# Designing a minibinder against a bacterial DinB-like protein

A phenylalanine sitting just ahead of three consecutive prolines was the most distinctive residue at this site on a bacterial DinB-like domain-containing protein. Its loop bordered a helical surface of mixed hydrophobic and charged side chains, and the design facing it was a 73-residue minibinder.

Target sequence: MSERQAFLSAWERETATTLKVLRAYPGAKEAMKPHDTCRSAKELAWTFAVEGVAGAAAVQGEFKFPPPNMPKMPENWQGTLGEVERAFKKMADEVRKVDDRQLSTTIKFYTAPKQLGDVRRQDFLWLMLNDMIHHRGQFSVYLRMAGGKVPSIYGPSKDEP

Starting binder: SVDFDIDLSADDKELVEQLAELAKEYQKTGDDEVLDEVIELFKEIKERGDPEATSQAYYILLVPVGALDVLFN

Modelled complex:
């Protein structure tokens, strides 16, 4: 299995899990913050849409600022879920269109704090996947605090035996 | 020449363009004072609430700034 195929398998599995967690969240509490220095649930969830759009851009060419394809902030929780799902699918679709040789080419991104360098497009995709999993872990705390049911992520949970 | 009216007529699109320029300066310099300016302008864009500008600002913090954790704090 190629690195591209391994990434696609992981991305599709992990994004489905992230969407499962997001869909369990009570939309009436989209503005909830665990602490006043934290993001709201909606703001944290938007990170997932940004990761999908940034990943797709990294496959397609050079990053553009401002981004030409970033969807506008939705008005409500269901719109946020829809854009996250669309961004996740778009990124996977772009990866399917290319091969490992194209993903081995580089784009400018950080190789260390404050240090811009050449990063393989495939490594940027792994970074987006890893960052998504990290923030999904944070979001599961939001879900418990909001009184939502935590779905099975890596095995049975109290709410999904 | 840039006159005073152009600077005063900033709208959300102009604020996003300013943010992008500050982010590029941060990429070149690693200067924490420039990063402070990025964060303050990001907060202003978010407070104004334009849905397109706010979304683009989140992207700019992720990609050219590389500061995913500061997007919400």
């Amino acid at each position: 299995m190629s690195e591209r195929q391994a990434f696609l398998s992981a991305w599709e599995r992990e994004t489905a899990t992230t969407l499962k967690v997001l869909r369990a969240y009570p939309g009436a509490k989209e503005a909830m913050k665990p602490h006043d220095t934290c993001r709201s649930a909606k703001e944290l969830a938007w990170t997932f849409a940004v990761e999908g759009v940034a990943g797709a851009a990294a496959v397609q060419g050079e990053f553009k600022f401002p981004p030409p394809n970033m969807p506008k902030m939705p008005e409500n929780w269901q719109g946020t879920l829809g854009e996250v799902e669309r961004a996740f699918k778009k990124m996977a679709d772009e990866v399917r269109k290319v091969d490992d040789r194209q993903l081995s080419t580089t784009i400018k991104f950080y190789t260390a704090p404050k240090q811009l360098g050449d990063v393989r497009r495939q490594d940027f995709l792994w970074l987006m996947l890893n960052d998504m999993i990290h923030h999904r872990g944070q979001f599961s705390v939001y879900l418990r605090m909001a009184g939502g049911k935590v779905p099975s992520i890596y095995g049975p949970s109290k709410d999904e035996p | 020449s840039v006159d005073f009216d152009i600077d005063l007529s900033a709208d959300d699109k102009e604020l996003v363009e300013q943010l992008a320029e500050l982010a590029k300066e941060y990429q070149k310099t690693g200067d924490d004072e420039v990063l402070d300016e990025v964060i303050e302008l990001f907060k202003e864009i978010k407070e104004r609430g334009d849905p397109e500008a706010t979304s683009q600002a989140y992207y700019i913090l992720l990609v050219p700034v590389g500061a995913l954790d500061v997007l919400f704090n």

All structures and outcomes here were computed, and none was confirmed by experiment.

The binder's third helix made most of the starting contacts, running from the target's Met73 past Trp46 and Val50 to Phe65. Its first helix also lay against Phe65, and its tail reached the target's Arg39 and His135. A script chose the binder mutations, and each variant was made from and compared with the best design so far, the incumbent.

## Ala20→Leu

This variant scored above the starting design. Ala20, in the binder's first helix, had rested against the target's Phe65, and leucine kept that partner. The longer hydrophobic side chain probably covered the aromatic ring better, enough to offset losses elsewhere: binder Val16 left the target's Pro66, Lys24 left Phe65, and Ser55 lost its hydrogen bond to Trp46. Leu20 was carried forward.

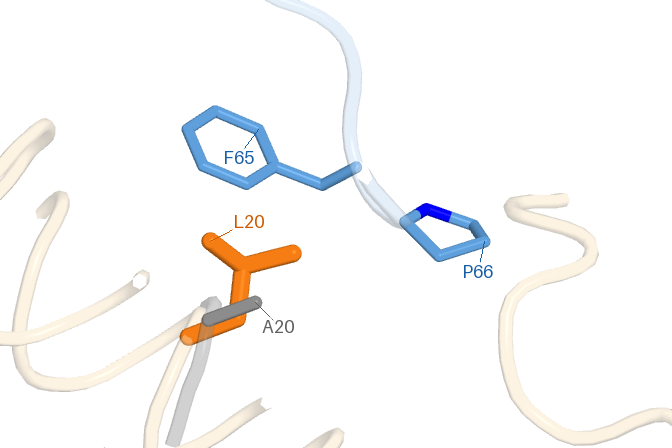
Ala20→Leu beside target Phe65 and Pro66, with the old side chain in gray, the new one in orange and target residues in blue. Only one of the repeated predictions is pictured each time, with dashes for its possible hydrogen bonds; the text goes by what most predictions agree on, which may be fewer bonds.

## Pro51→Arg

Arginine here scored level with the incumbent. In the binder's third helix, Pro51 had lain against the target's Lys72 and Met73 and shared a backbone hydrogen bond with Met73. Arginine preserved these, added a further bond to the Met73 backbone and formed a salt bridge with the target's Glu75. It also brought a positive charge close to Lys72, which may have canceled the benefit. The mutation was not kept.

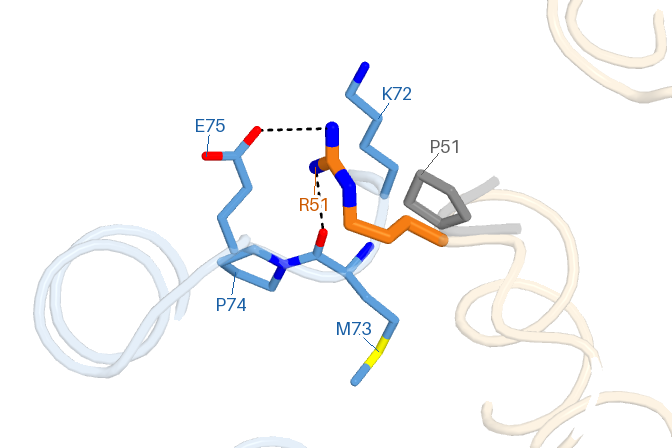
Pro51→Arg with target Lys72, Met73, Pro74 and Glu75.

## Leu62→Tyr, Val65→Tyr and Asn73→Gln

Together these mutations came out behind in the prediction. Tyr62 retained leucine's contacts with the target's Val50, Glu51 and Met128 and added hydrogen bonds to Glu51 and Asp131. However, the backbone hydrogen bonds from binder positions 64 and 65 to the target's Tyr110 disappeared, and the new Tyr65 only grazed that strand. Gln73 lost the faint contact asparagine had made. Losing the backbone bonds may have outweighed the new polar contacts, though no single mutation could be blamed.

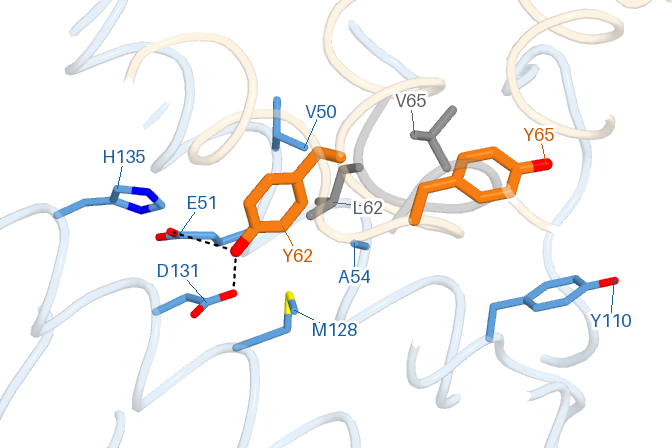
Leu62→Tyr and Val65→Tyr near target Val50, Glu51, Tyr110, Met128 and Asp131.

## Pro51→Trp

Tryptophan was computed to be strongly unfavorable. The model could no longer place the binder reliably, so there were no new contacts to compare with proline's fit against the target's Lys72 and Met73. Since the long but flexible arginine had been tolerated, the broad, rigid indole was plausibly the wrong shape for this spot.

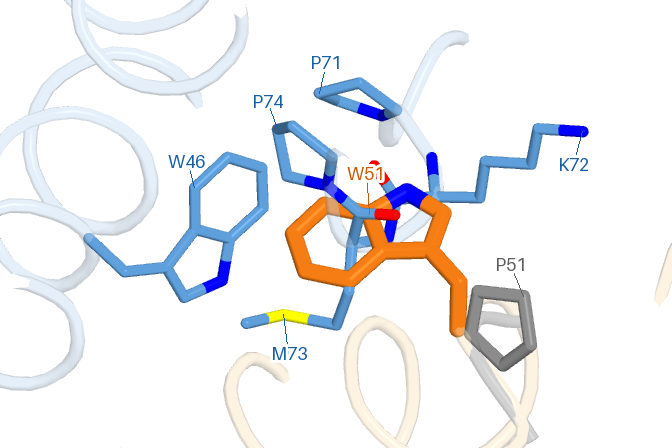
Pro51→Trp overlaid on the incumbent's pose, with target Trp46, Pro71, Lys72 and Met73.

## Pro51→Met, Tyr58→Val and Tyr59→Val

This combination scored far below the incumbent and yielded no dependable complex. Besides changing the binder's contact with the target's Lys72 and Met73, it removed two rings from the third helix. Tyr58 had leaned on the target's Trp46 and Met73, while Tyr59 had spanned Val53, Ala54, Phe65, Pro67 and Met70. Valine has much less reach and favors helices less, but the three effects could not be separated here.

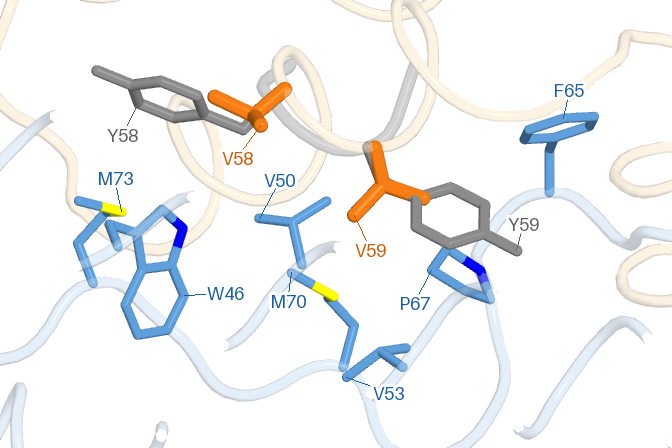
Tyr58→Val and Tyr59→Val overlaid on the incumbent's pose, with target Trp46, Val53, Phe65, Pro67, Met70 and Met73.

## Phe4→Tyr, Glu52→Lys and Tyr58→Glu

The prediction put this variant far behind, with its placement on the target uncertain. Binder Phe4 had made no consistent contact, and Glu52 had only brushed the target's Lys72. Tyr58→Glu was the likeliest culprit, since it replaced a ring lying on the target's Trp46 and Met73 with a negative charge near Glu43. It was not tested alone, however, and lysine at 52 could also have repelled the target's Lys72.

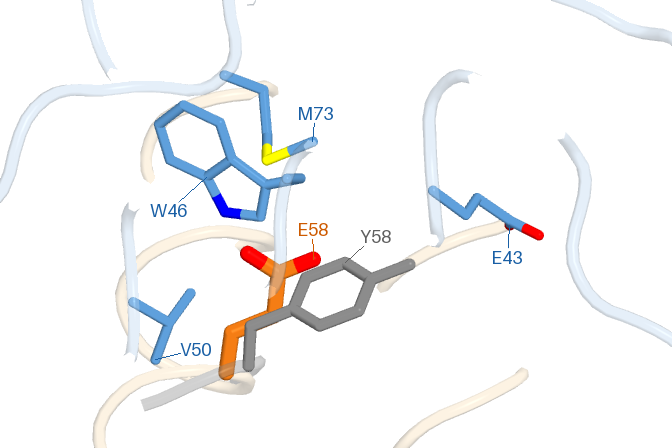
Tyr58→Glu overlaid on the incumbent's pose, with target Glu43, Trp46, Val50 and Met73.

## Leu71→Gly

The glycine variant scored about the same as the incumbent and was set aside. Leu71, in the binder's tail, had made only glancing contact with the target's Arg39, and glycine made no lasting contact. Apparently this side chain contributed little to the interface.

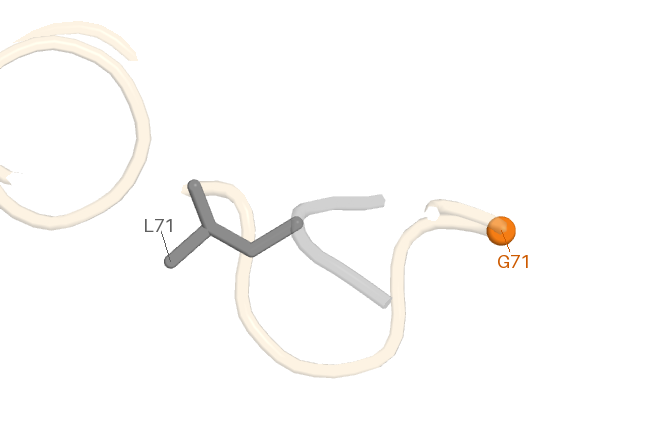
Leu71→Gly with the old binder overlaid on the new pose and no target residue near enough to draw.

## Asp3→Ala

This mutation was computed to be neutral. Asp3, near the binder's N-terminus, had been at the fringe of the target's Pro66, and alanine had no steady partner. Binder Gln27 settled against the target's Leu116 without a measurable benefit in the model, and Asp3 stayed.

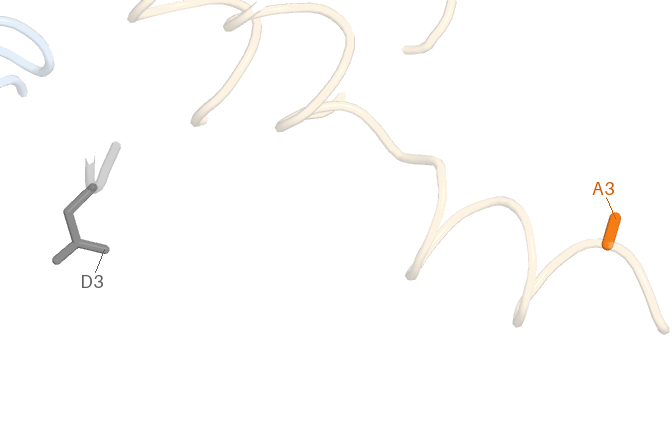
Asp3→Ala with the old binder overlaid on the new pose and no target residue within drawing range.

## Gln27→Tyr

Tyrosine at 27 scored below the incumbent. The glutamine, in the binder's first helix, had lightly touched the target's Tyr110 and Leu116. Its replacement packed against Tyr110 and formed a backbone hydrogen bond with the target's Lys114. These contacts looked like gains and did not explain the result.

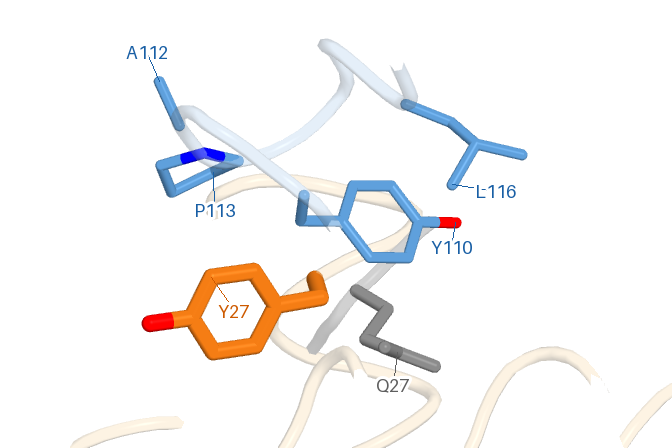
Gln27→Tyr near target Tyr110, Ala112, Pro113 and Leu116.

## Leu71→Val

Valine came out even with the incumbent in the prediction. Like glycine, it gave up leucine's marginal contact with the target's Arg39 and found nothing to replace it, reinforcing the impression that this tail position mattered little. Leucine remained.

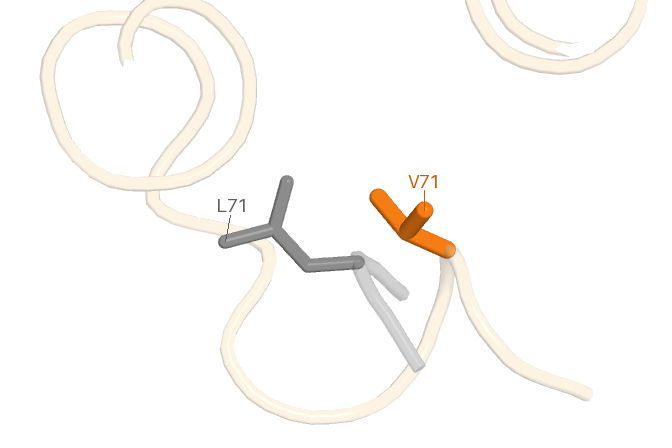
Leu71→Val, with no target residue close enough to show.

## Gln27→Val, Gly30→Asp and Phe72→Tyr

These mutations were computed to be highly unfavorable as a set, and the binder shifted on the target. Val27 packed against the target's Tyr110, while Asp30 lost glycine's light touch on Lys114. In the tail, Phe72 had contacted the target's His135 and hydrogen-bonded to Arg39 through the backbone, and tyrosine did neither. Binder Leu62 also left the target's Met128, although Tyr58 gained a hydrogen bond to Glu43. Replacing a loop glycine can strain a turn, but any of the mutations might have driven the shift.

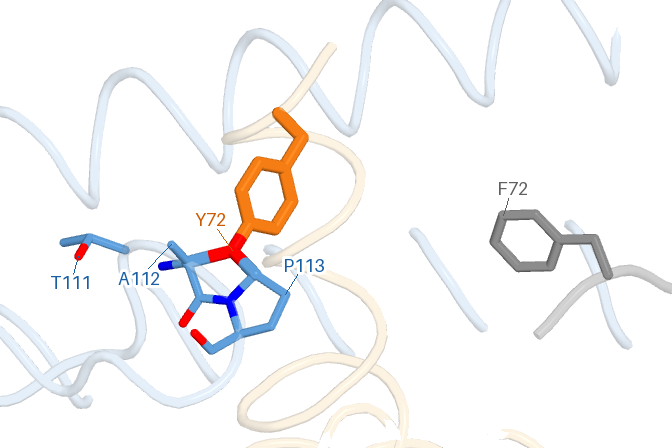
Phe72→Tyr with the old binder overlaid on the new pose, near target Thr111, Ala112 and Pro113.

## Leu62→Ile

This isomer swap came out behind in the prediction. From the binder's third helix, leucine had reached the target's Val50, Glu51 and Met128, whereas isoleucine touched only Val50. Branching next to the backbone probably left too little bulk at the far end of the side chain. A new contact between binder Tyr59 and the target's Val50 did not make up the difference.

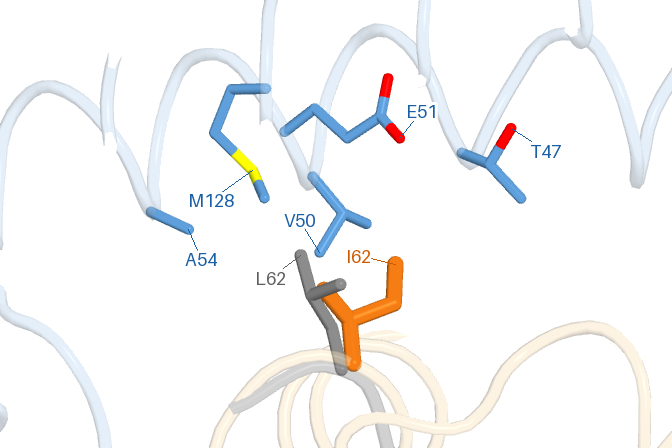
Leu62→Ile among target Thr47, Val50, Glu51, Ala54 and Met128.

## Tyr59→Val

On its own, this mutation scored far below the incumbent, and no reliable binding arrangement emerged. The tyrosine had bridged the target's helix, at Val53 and Ala54, and its loop, at Phe65, Pro67 and Met70. Valine was presumably too short to fill that hydrophobic gap. This loss alone could have accounted for the earlier triple variant that contained it.

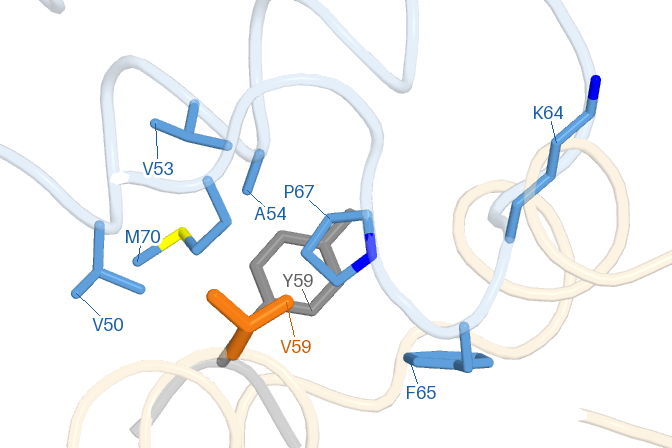
Tyr59→Val overlaid on the incumbent's pose, with target Val53, Ala54, Phe65, Pro67 and Met70.

## Pro51→Arg, Thr54→Lys and Ala67→Ser

This trio came out ahead in the prediction. Arg51 again bonded to the target's Met73 backbone and paired with Glu75, close to the like charge of Lys72. Lys54 lay against Met73 as threonine had, possibly using its longer aliphatic stem, while position 67 had no regular target contact before or after.

Elsewhere, binder Lys46 packed against the target's Glu43, Leu62 reached Ala54, and Leu68 gained a backbone hydrogen bond to Arg39. Arginine alone had been neutral, so the gain seemed to require at least one of its companions. All three mutations entered the incumbent.

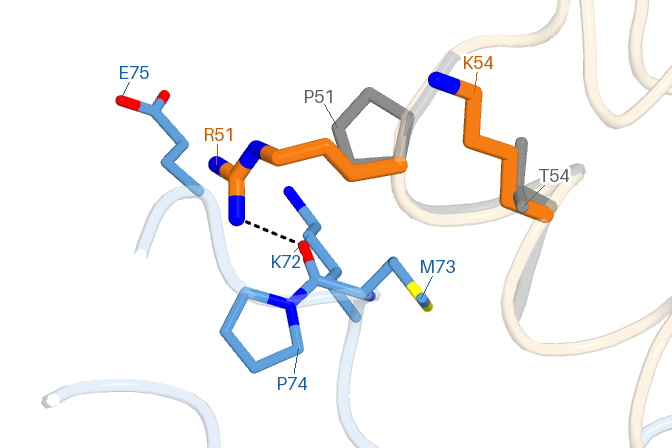
Pro51→Arg and Thr54→Lys beside target Lys72, Met73, Pro74 and Glu75.

## Tyr59→Glu, Val65→Ile and Asp69→Glu

The variant scored far below the new incumbent, with no trustworthy pose to inspect. Glutamate at 59 put a charge where tyrosine had filled the hydrophobic space by the target's Phe65, Pro67 and Met70, making it the leading suspect. The conservative changes could not be cleared, though: binder Val65 had made a backbone hydrogen bond to the target's Tyr110, and Asp69 had held Arg39 by a salt bridge and His135 by a hydrogen bond.

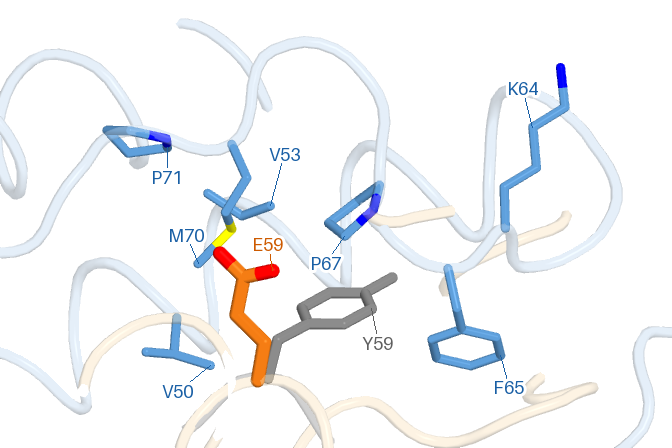
Tyr59→Glu overlaid on the incumbent's pose, with target Val53, Phe65, Pro67 and Met70.

## Val63→Phe

Phenylalanine was computed to be very unfavorable. It kept valine's contacts with the target's Phe63 and Phe65 and also reached Phe109. Meanwhile, binder Leu62 lost the target's Glu51 and Ala54, and Gln56 lost Pro66, although Gln27 gained Tyr110. The larger ring probably propped the third helix away from the surface, so an aromatic neighborhood did not guarantee room for another aromatic.

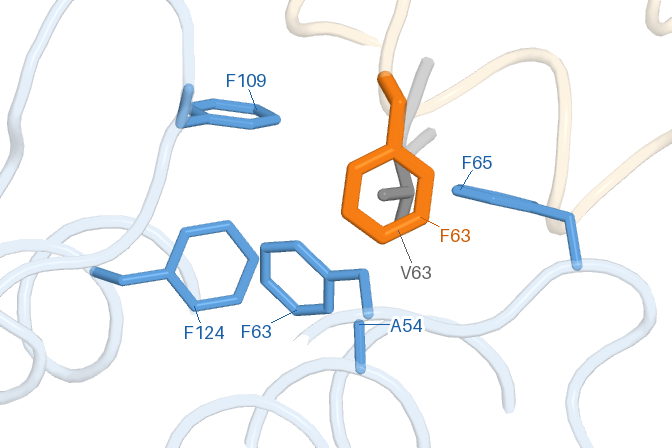
Binder Val63→Phe near target Ala54, Phe63, Phe65, Phe109 and Phe124.

## Leu62→Ile with Arg51, Lys54 and Ser67 present

In this background, isoleucine came out far behind in the prediction. It again touched only the target's Val50, giving up Glu51, Met128 and now Ala54. Binder Leu68 also lost the target's Arg39, Thr47 and His135, and its new contact with Asp131 did not compensate. The penalty may have been larger because more of the surrounding interface now depended on leucine's fit.

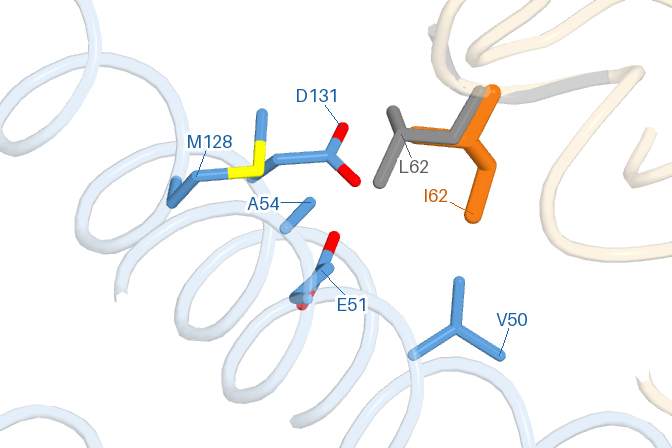
Leu62→Ile among target Val50, Glu51, Ala54, Met128 and Asp131.

## Arg51→Pro

Restoring proline scored on a par with the incumbent. The salt bridge to the target's Glu75 and the extra bond to Met73 vanished, along with the close approach of like charges at Lys72. Packing on Lys72 and Met73 and the backbone-to-backbone hydrogen bond survived. Arginine stayed in the design, but the earlier gain now seemed to belong to Lys54, Ser67 or both.

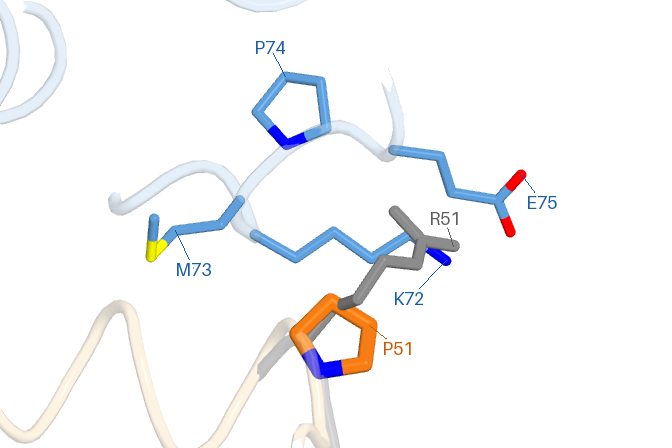
Arg51→Pro with target Lys72, Met73, Pro74 and Glu75.

## Ser55→Tyr

This mutation scored far below the incumbent and left the binder without a well-defined position. Ser55, in the third helix, had nestled against the target's Lys72 and Met73 while hydrogen-bonding to the backbone of Pro71. Tyrosine also has a hydroxyl, but carries it much farther out, on a ring that this close fit probably could not accommodate.

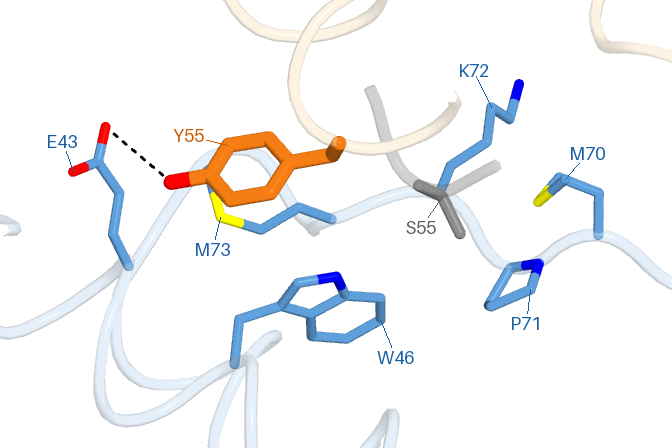
Ser55→Tyr overlaid on the incumbent's pose, with target Trp46, Met70, Pro71, Lys72 and Met73.

## The resulting design

The best design carried Ala20→Leu, Pro51→Arg, Thr54→Lys and Ala67→Ser. It scored above the starting binder, and its interface was predicted with confidence.

Final binder: SVDFDIDLSADDKELVEQLLELAKEYQKTGDDEVLDEVIELFKEIKERGDREAKSQAYYILLVPVGSLDVLFN

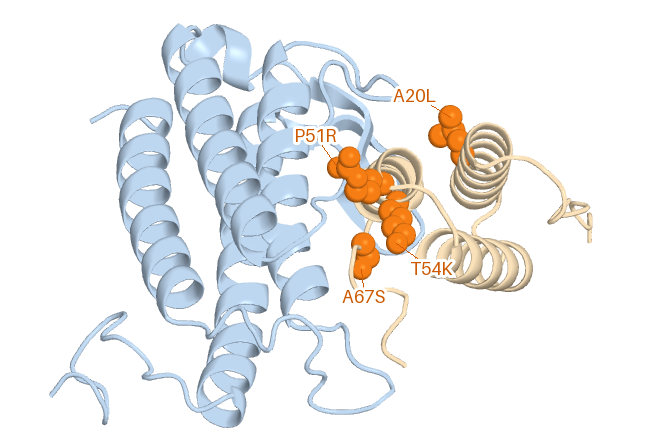
The whole final complex, with the target in pale blue, the binder in pale orange and the side chains that differ from the start as orange spheres.

## What this target wants from a binder

The predictions favored a closely fitted third helix: a small hydrogen-bonding serine at 55 by the target's Pro71, a large aromatic at 59 between Val53 and the Phe65 loop, leucine at 62 reaching Met128, and a compact valine at 63. Tyr58 on the target's Trp46 and Met73 also looked important, although it was only changed in combinations.

Around that core, the predictions preferred leucine to alanine at binder position 20, against the target's Phe65, and favored Lys54 and Ser67 without separating them. Position 51 accepted proline or arginine, while 3 and 71 were indifferent to the changes tried. The backbone bonds to the target's Tyr110 and the tail's contacts with Arg39 and His135 seemed worth preserving, on less direct evidence.

The changes to avoid, according to the predictions, were bulky rings at binder positions 27, 51, 55 and 63, a short side chain at 59, isoleucine at 62, and probably acidic residues at 58 or 59. Added contacts were a poor guide by themselves, particularly when they came at the expense of the third helix's fit.